# Designing a nanobody against a Streptomyces acyl carrier protein

Target, a *Streptomyces* acyl carrier protein: MTNVDMRISDILTGKLDVDPADVTPGASFEDLGLDSLAIVEFTEILQETFEVTFTDDDVSEVDSLADVSTLLRRRGVDV

Starting nanobody, numbered sequentially along the chain: DVQLVESGGGSVQAGGSLRLSCAASGRTDSIDVMAWFRQAPGKEREFVVAINRESGRTSYADSVKGRFTISVDNAKDTVYLQMNSLKPEDTAVYYCAAIIRENRGALFYYYWGLGTQVTVSS

A model of the two together, with the target as the first chain:
Amino acid sequence: MTNVDMRISDILTGKLDVDPADVTPGASFEDLGLDSLAIVEFTEILQETFEVTFTDDDVSEVDSLADVSTLLRRRGVDV
Amino acid sequence: DVQLVESGGGSVQAGGSLRLSCAASGRTDSIDVMAWFRQAPGKEREFVVAINRESGRTSYADSVKGRFTISVDNAKDTVYLQMNSLKPEDTAVYYCAAIIRENRGALFYYYWGLGTQVTVSS
Repeated sequence: MTNVDMRISDILTGKLDVDPADVTPGASFEDLGLDSLAIVEFTEILQETFEVTFTDDDVSEVDSLADVSTLLRRRGVDV
Repeated sequence: DVQLVESGGGSVQAGGSLRLSCAASGRTDSIDVMAWFRQAPGKEREFVVAINRESGRTSYADSVKGRFTISVDNAKDTVYLQMNSLKPEDTAVYYCAAIIRENRGALFYYYWGLGTQVTVSS
């Protein structure tokens, strides 16, 4: 697990009460048990934590945790 | 589609209060979350607060906790933001936003209002 992936997992398990066993790269937000408000919370925590601002185009293609990791790396977040 | 119309903005002195409203129309039975964002001049849009309409669960940005309260009237498809103890740094255009049930799983998909100006003078 990369540094970025570990930080994403910590947000999910620590702040959003996601079961660590469900945190896999292919997991959708539905697989993680996140309702629409939790997805809003996750999004805002990601932007604050990694000091990035996502555009509508950035997020339109994000369906899984692997996609989140890819988006962050494209925005210059390195491991 | 969903239309969102904000109202209640204006100018107040620091320490004052304002109450914003956001009335939704269109496919309002599909709205899952209603939220407020704000954007101050020269800054990026920032999250203020959101509410899940079904559960009533809320999430507040740390900068507004204890001062702002969101509520919803589901019969009127309207969300309210009570803003107390206002500070000059609360000056911004406040936007209402909504997440539709069919967009569940999308990371940032929102319908947006046009915004209402809030100005807080010292």

All structures and outcomes here are computational predictions, so every effect on binding is computed rather than measured in an experiment.

## 1. What does p.Asn52Trp/p.Phe108Tyr do?

The design scores far below the starting nanobody, which remains the running best. In CDR2, Asn52 hydrogen-bonds to target Asp35 and lies against Leu37; in CDR3, Phe108 meets target Val59. The larger replacements may crowd these sites, but the mutant has no reliable pose to confirm this.

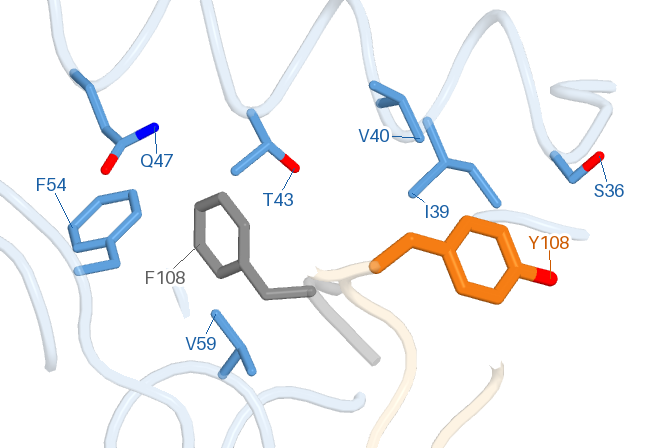
Mutation p.Phe108Tyr near target Ile39, Val40 and Val59, with the old side chain gray, the new one orange and target residues blue. Throughout, dashed lines are the polar contacts of just the one model drawn; the text follows the consensus of the predictions, so the two can differ.

## 2. How does p.Arg57Val/p.Thr58Asp fare?

The calculation disfavors it. Arg57 in CDR2 forms salt bridges with target Asp35 and Glu41, while Thr58 only grazes target Leu37. Removing a positive charge and adding a negative one plausibly suits this acidic patch poorly, though the new pose is uncertain.

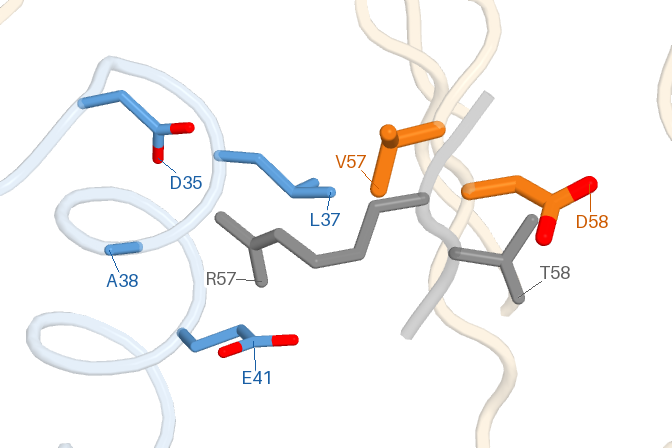
Mutations p.Arg57Val/p.Thr58Asp beside target Asp35, Leu37 and Glu41.

## 3. What comes of p.Val33Ala/p.Ile51Leu/p.Asn52Ile?

It scores below the running best. Val33 in CDR1 rests on target Ser36 and Leu37, whereas Ile51 in CDR2 hardly reaches the target. Alanine offers less packing surface, and isoleucine cannot make Asn52's side-chain hydrogen bond, but without a dependable pose the cause stays open.

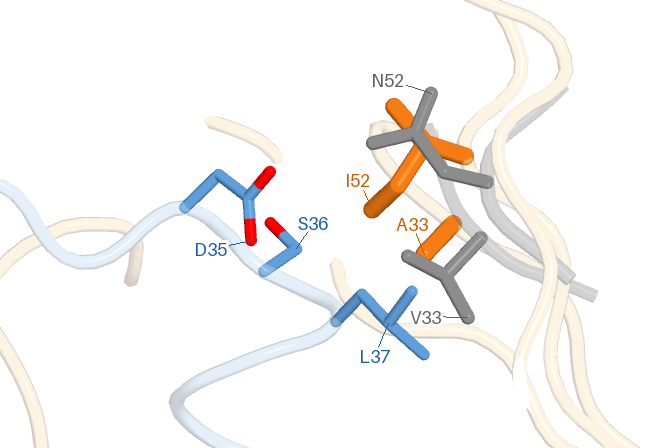
Mutations p.Val33Ala/p.Asn52Ile beside target Asp35, Ser36 and Leu37.

## 4. What happens with p.Asp32His/p.Arg57Thr/p.Thr58Pro?

The design is strongly disfavored. It replaces CDR1's Asp32, which hydrogen-bonds to target Ser36, and again removes Arg57's charge. Proline may also distort CDR2. The binder cannot be placed with confidence, so these explanations are tentative.

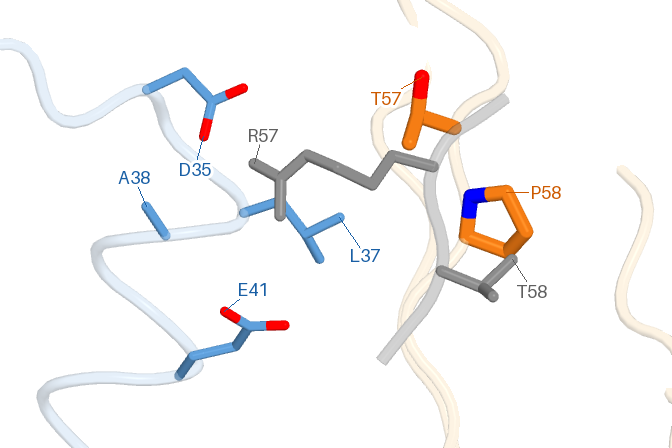
Mutations p.Arg57Thr/p.Thr58Pro near target Asp35, Leu37 and Glu41.

## 5. Does p.Asn52Met/p.Arg104His change the picture?

It scores about level, and the starting nanobody stays. Met52 trades the hydrogen bond to target Asp35 for packing there and keeps Leu37, suggesting that the bond is dispensable. Position 104 in CDR3 remains peripheral. Binder Ser59 gains target Leu37, but Arg57's salt bridge to target Glu41 and some framework packing disappear.

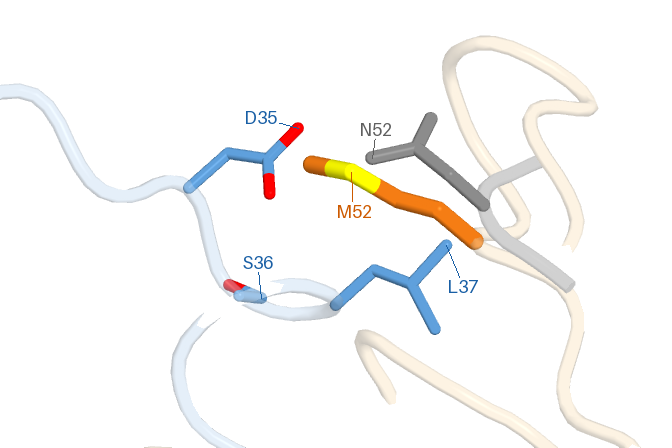
Mutation p.Asn52Met beside target Asp35 and Leu37.

## 6. What does p.Phe108Leu do?

The calculation favors it, making it the running best. Where phenylalanine met target Val59, leucine lies against Ile39 and Val40. Binder Ile99 also gains target Val40, and framework Phe37 reaches target Glu44, although packing on target Thr53 is lost. The smaller hydrophobic side chain probably fits this helix face more snugly.

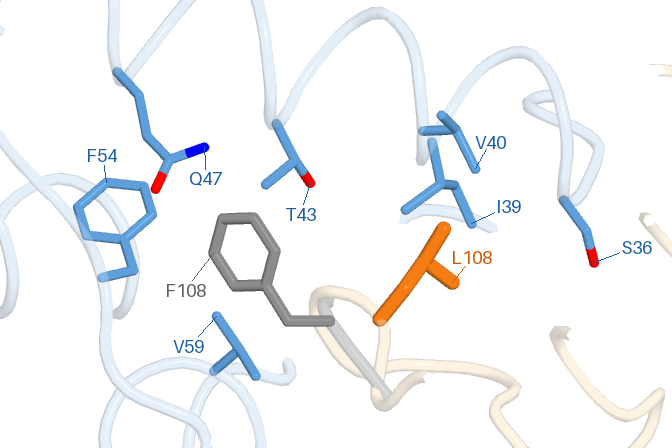
Mutation p.Phe108Leu among target Ile39, Val40 and Val59.

## 7. How does p.Asn103Thr/p.Ala106Gly compare?

It scores above the running best and takes its place. Position 103 has no steady target contact before or after. Ala106 skimmed target Phe29, Ile39 and their neighbors, while glycine brushes only Asp63. Binder Tyr110 now packs against target Val59. A more flexible CDR3 may settle differently, but the mutated residues' own contacts do not explain the gain.

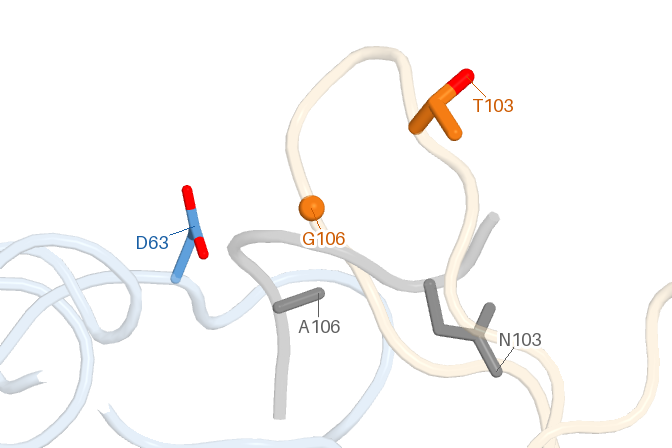
Mutations p.Asn103Thr/p.Ala106Gly with target Asp63, the old binder overlaid on the new pose.

## 8. What follows from p.Asn52Leu/p.Leu107Ala?

This pair is strongly favored and is carried forward. Leu52 gives up the hydrogen bond to target Asp35 but keeps Leu37, a natural hydrophobic partner. Leu107 in CDR3 had by now shifted onto polar target Ser60, Glu61 and Asp63; alanine retains only Ser60. Binder Arg104 gains a salt bridge to target Glu30, and Leu108 regains target Val40. Trimming the loop may help it seat, though either mutation could be responsible.

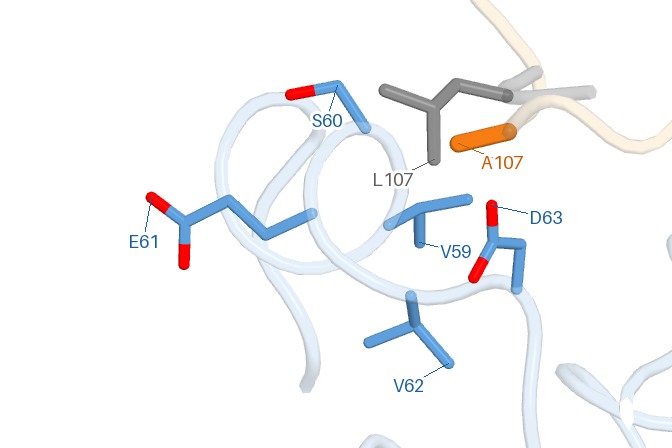
Mutation p.Leu107Ala near target Ser60, Glu61 and Asp63.

## 9. Where does p.Arg101Thr/p.Leu108Tyr land?

Far below the running best. In CDR3, Arg101's hydrogen bond to the backbone of target Leu34 gives way to one from threonine to Ser36. Tyr108 keeps target Ile39, reaches Phe29 and Val59 and hydrogen-bonds to Thr43, but leaves Ser36 and Val40. Arg104's salt bridge and Ala107's packing vanish, suggesting a displaced loop.

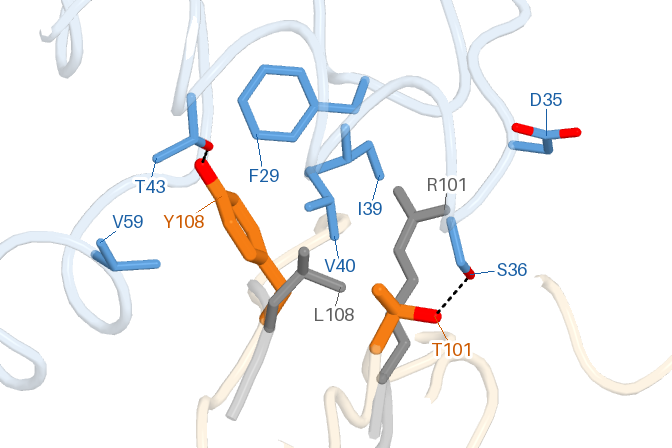
Mutations p.Arg101Thr/p.Leu108Tyr near target Ser36, Ile39, Val40 and Thr43.

## 10. What about p.Ala107Phe?

The calculation strongly disfavors it. Alanine sat against target Ser60, while phenylalanine enters a largely hydrophobic pocket that includes target Phe29, Leu46, Val59, Val62 and Val68. The chemistry matches, yet Arg104 loses target Glu30 and Leu108 loses target Val40. Burying the ring apparently pulls CDR3 away from more useful contacts.

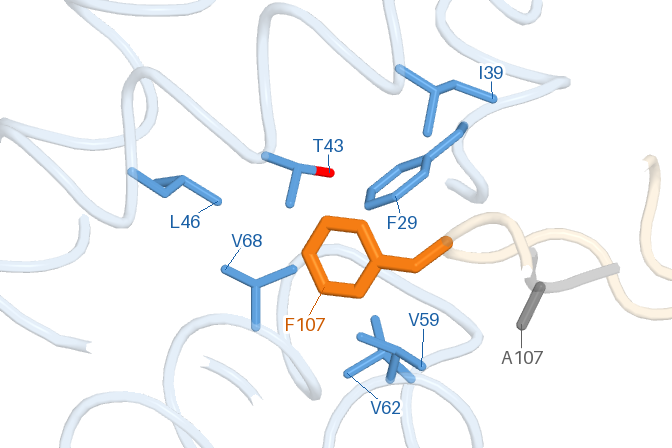
Mutation p.Ala107Phe among target Phe29, Leu46, Val59 and Val62.

## 11. What is the effect of p.Glu102Ile/p.Arg104Pro/p.Tyr109Arg?

These CDR3 mutations score above the running best, and all are kept. Ile102 packs against target Ser60, taking over from Tyr109; neither the old Glu102 nor the new Arg109 has a steady contact. Pro104 gives up the salt bridge to target Glu30, but binder Gly105 now makes backbone hydrogen bonds with target Phe29 and Glu30, and Thr103 bonds to target Asp63. Arg101's bond to target Leu34 and Leu108's contact with target Ser36 lapse. Proline may shape the loop for backbone pairing, although its contribution is not isolated.

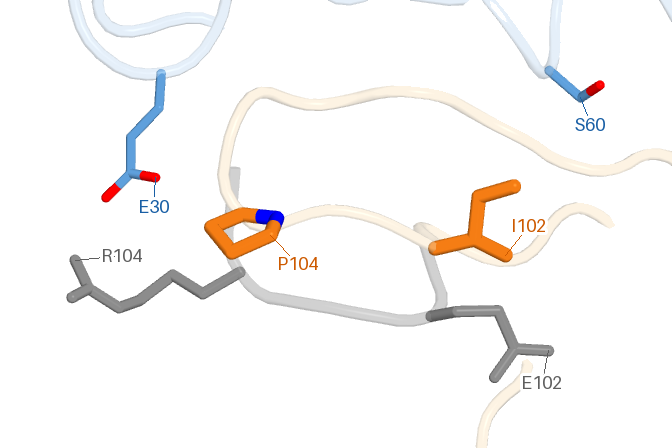
Mutations p.Glu102Ile/p.Arg104Pro beside target Glu30 and Ser60.

## 12. How does p.Asp32His/p.Leu52Val perform?

It falls far below the running best. Asp32 packed against target Ser36, and Leu52 against target Asp35 and Leu37. Histidine may be too bulky or valine too short, but no trustworthy pose emerges to tell.

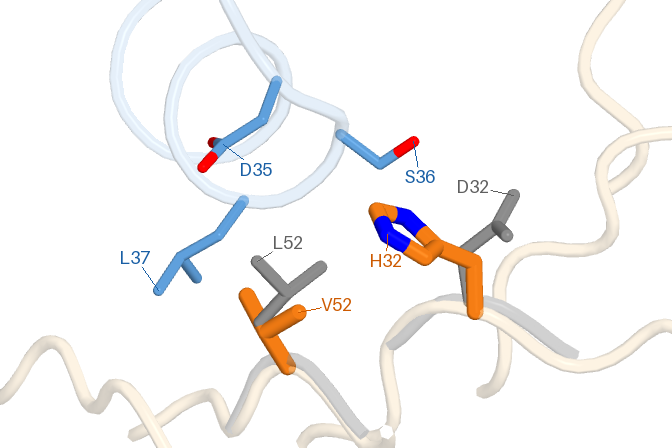
Mutations p.Asp32His/p.Leu52Val near target Asp35, Ser36 and Leu37, the variant overlaid on the earlier pose.

## 13. What does p.Ala50Phe/p.Arg57Glu/p.Pro104Gly bring?

The design is disfavored. In CDR2, Ala50 only grazed target Leu37, whereas phenylalanine covers Leu37, Val40 and Glu44. Glu57, however, replaces arginine's salt bridges with a negative charge close to target Asp35, a likely penalty. Binder Val33, Leu52 and Ser59 also lose packing, while position 104 still just brushes target Glu30.

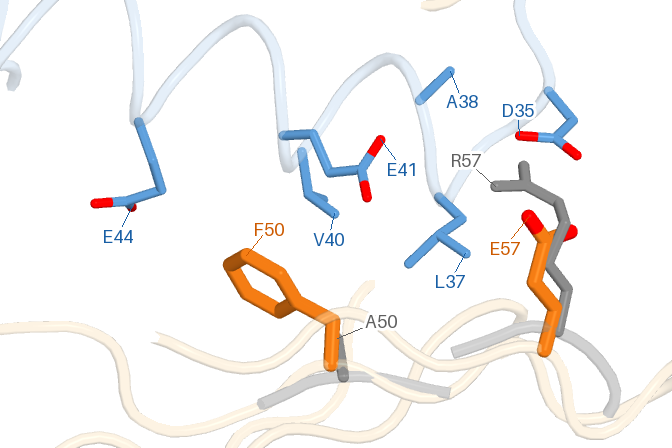
Mutations p.Ala50Phe/p.Arg57Glu near target Asp35, Leu37, Val40 and Glu41.

## 14. What happens with p.Leu52Phe/p.Ala107Trp?

It scores far below the running best. Phe52 keeps leucine's partners. Trp107 fills the pocket by target Phe29 and Leu46, which alanine left empty, and hydrogen-bonds to Thr43. Arg101 and Leu108 recover earlier contacts, but Ile102's packing, Thr103's hydrogen bond and Gly105's bond to target Glu30 go. As in design 10, a ring at 107 seems to unseat the loop.

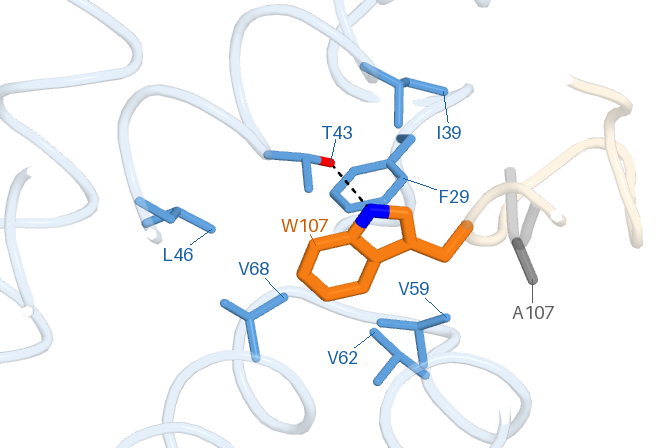
Mutation p.Ala107Trp among target Phe29, Thr43, Leu46 and Val59.

## 15. How does p.Ala50Leu/p.Tyr110Thr turn out?

The calculation weighs heavily against it. Threonine is probably too short to replace CDR3's Tyr110 against target Val59, and Leu50 adds bulk near target Leu37. The pose is unreliable, so neither mutation can be singled out.

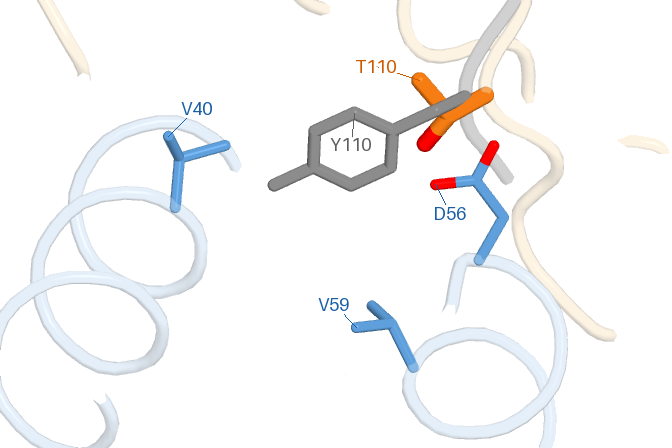
Mutation p.Tyr110Thr near target Val40, Asp56 and Val59, the variant overlaid on the earlier pose.

## 16. What comes of p.Val33Gln/p.Ser59His?

It scores below the running best. Gln33 keeps valine's packing and adds hydrogen bonds to target Ser36. In CDR2, His59 still meets target Leu37 and Glu41 but lacks serine's hydrogen bond to Glu41. Binder Phe37 and Ile99 lose target Glu44 and Val40, respectively, so the larger side chains may nudge the binder off that helix.

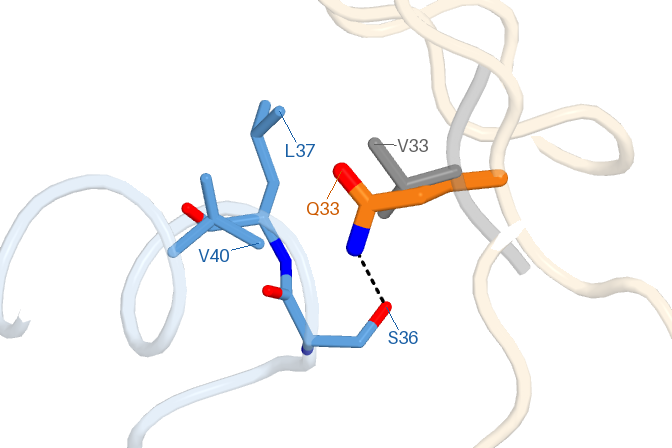
Mutation p.Val33Gln beside target Ser36 and Leu37.

## 17. What does p.Gly106Leu do?

It is strongly disfavored. Glycine only skimmed the target, while leucine packs against target Phe29, Ile39, Phe42, Val59 and Val62 and forms a backbone hydrogen bond with Val62. Binder Val33 and Arg101 gain packing too. Yet Ile102 leaves target Ser60, Thr103 loses target Asp63, and Gly105 loses its bond to target Phe29. The loop's previous arrangement appears to matter more than the added burial.

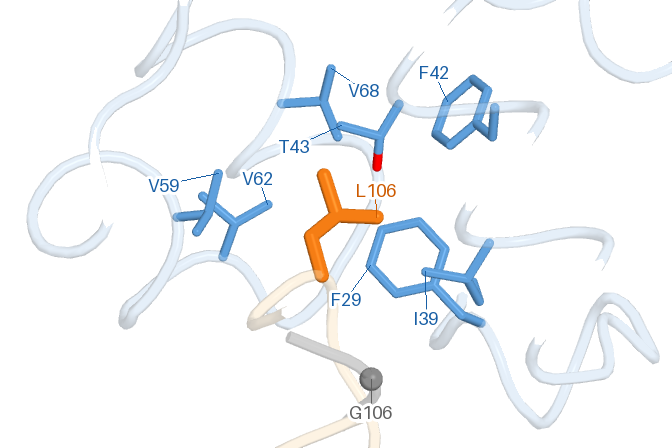
Mutation p.Gly106Leu among target Phe29, Ile39, Phe42 and Val62, the old binder overlaid on the new pose.

## What does this target want from a binder?

Design 11, which includes the mutations of designs 6, 7 and 8, is the overall best. It scores far above the start and has a confidently modelled interface.

Final sequence: DVQLVESGGGSVQAGGSLRLSCAASGRTDSIDVMAWFRQAPGKEREFVVAILRESGRTSYADSVKGRFTISVDNAKDTVYLQMNSLKPEDTAVYYCAAIIRITPGGALRYYWGLGTQVTVSS

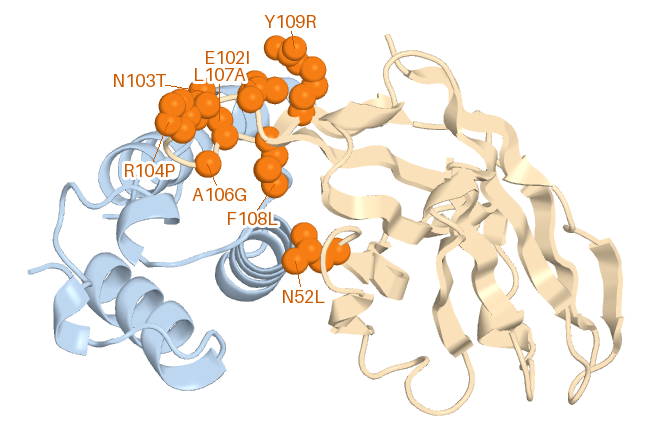
The final complex, with the target pale blue, the binder pale orange and side chains that differ from the start as orange spheres.

The predictions favor a positive Arg57 facing target Asp35 and Glu41, with a small, polar Ser59 bonding to Glu41. Nearby, Val33 and Leu52 give target Leu37 hydrophobic cover, and Asp32 rests on target Ser36. Framework Phe37 and Phe47 meet target Glu44, and Trp112 hydrogen-bonds to target Asp56.

In CDR3, they favor aliphatic Leu108 against target Ile39 and Val40, supported by Ile99, with Tyr110 on target Val59 and Ile102 on target Ser60. Small residues at 106 and 107 appear to let Gly105 pair with the target backbone and Thr103 reach target Asp63.

Above all, the predictions argue against bulk at 106 or 107, however inviting the hydrophobic pocket looks. They also disfavor replacing Arg57 or putting an aromatic ring at 52 or 108, although those substitutions always came with other mutations.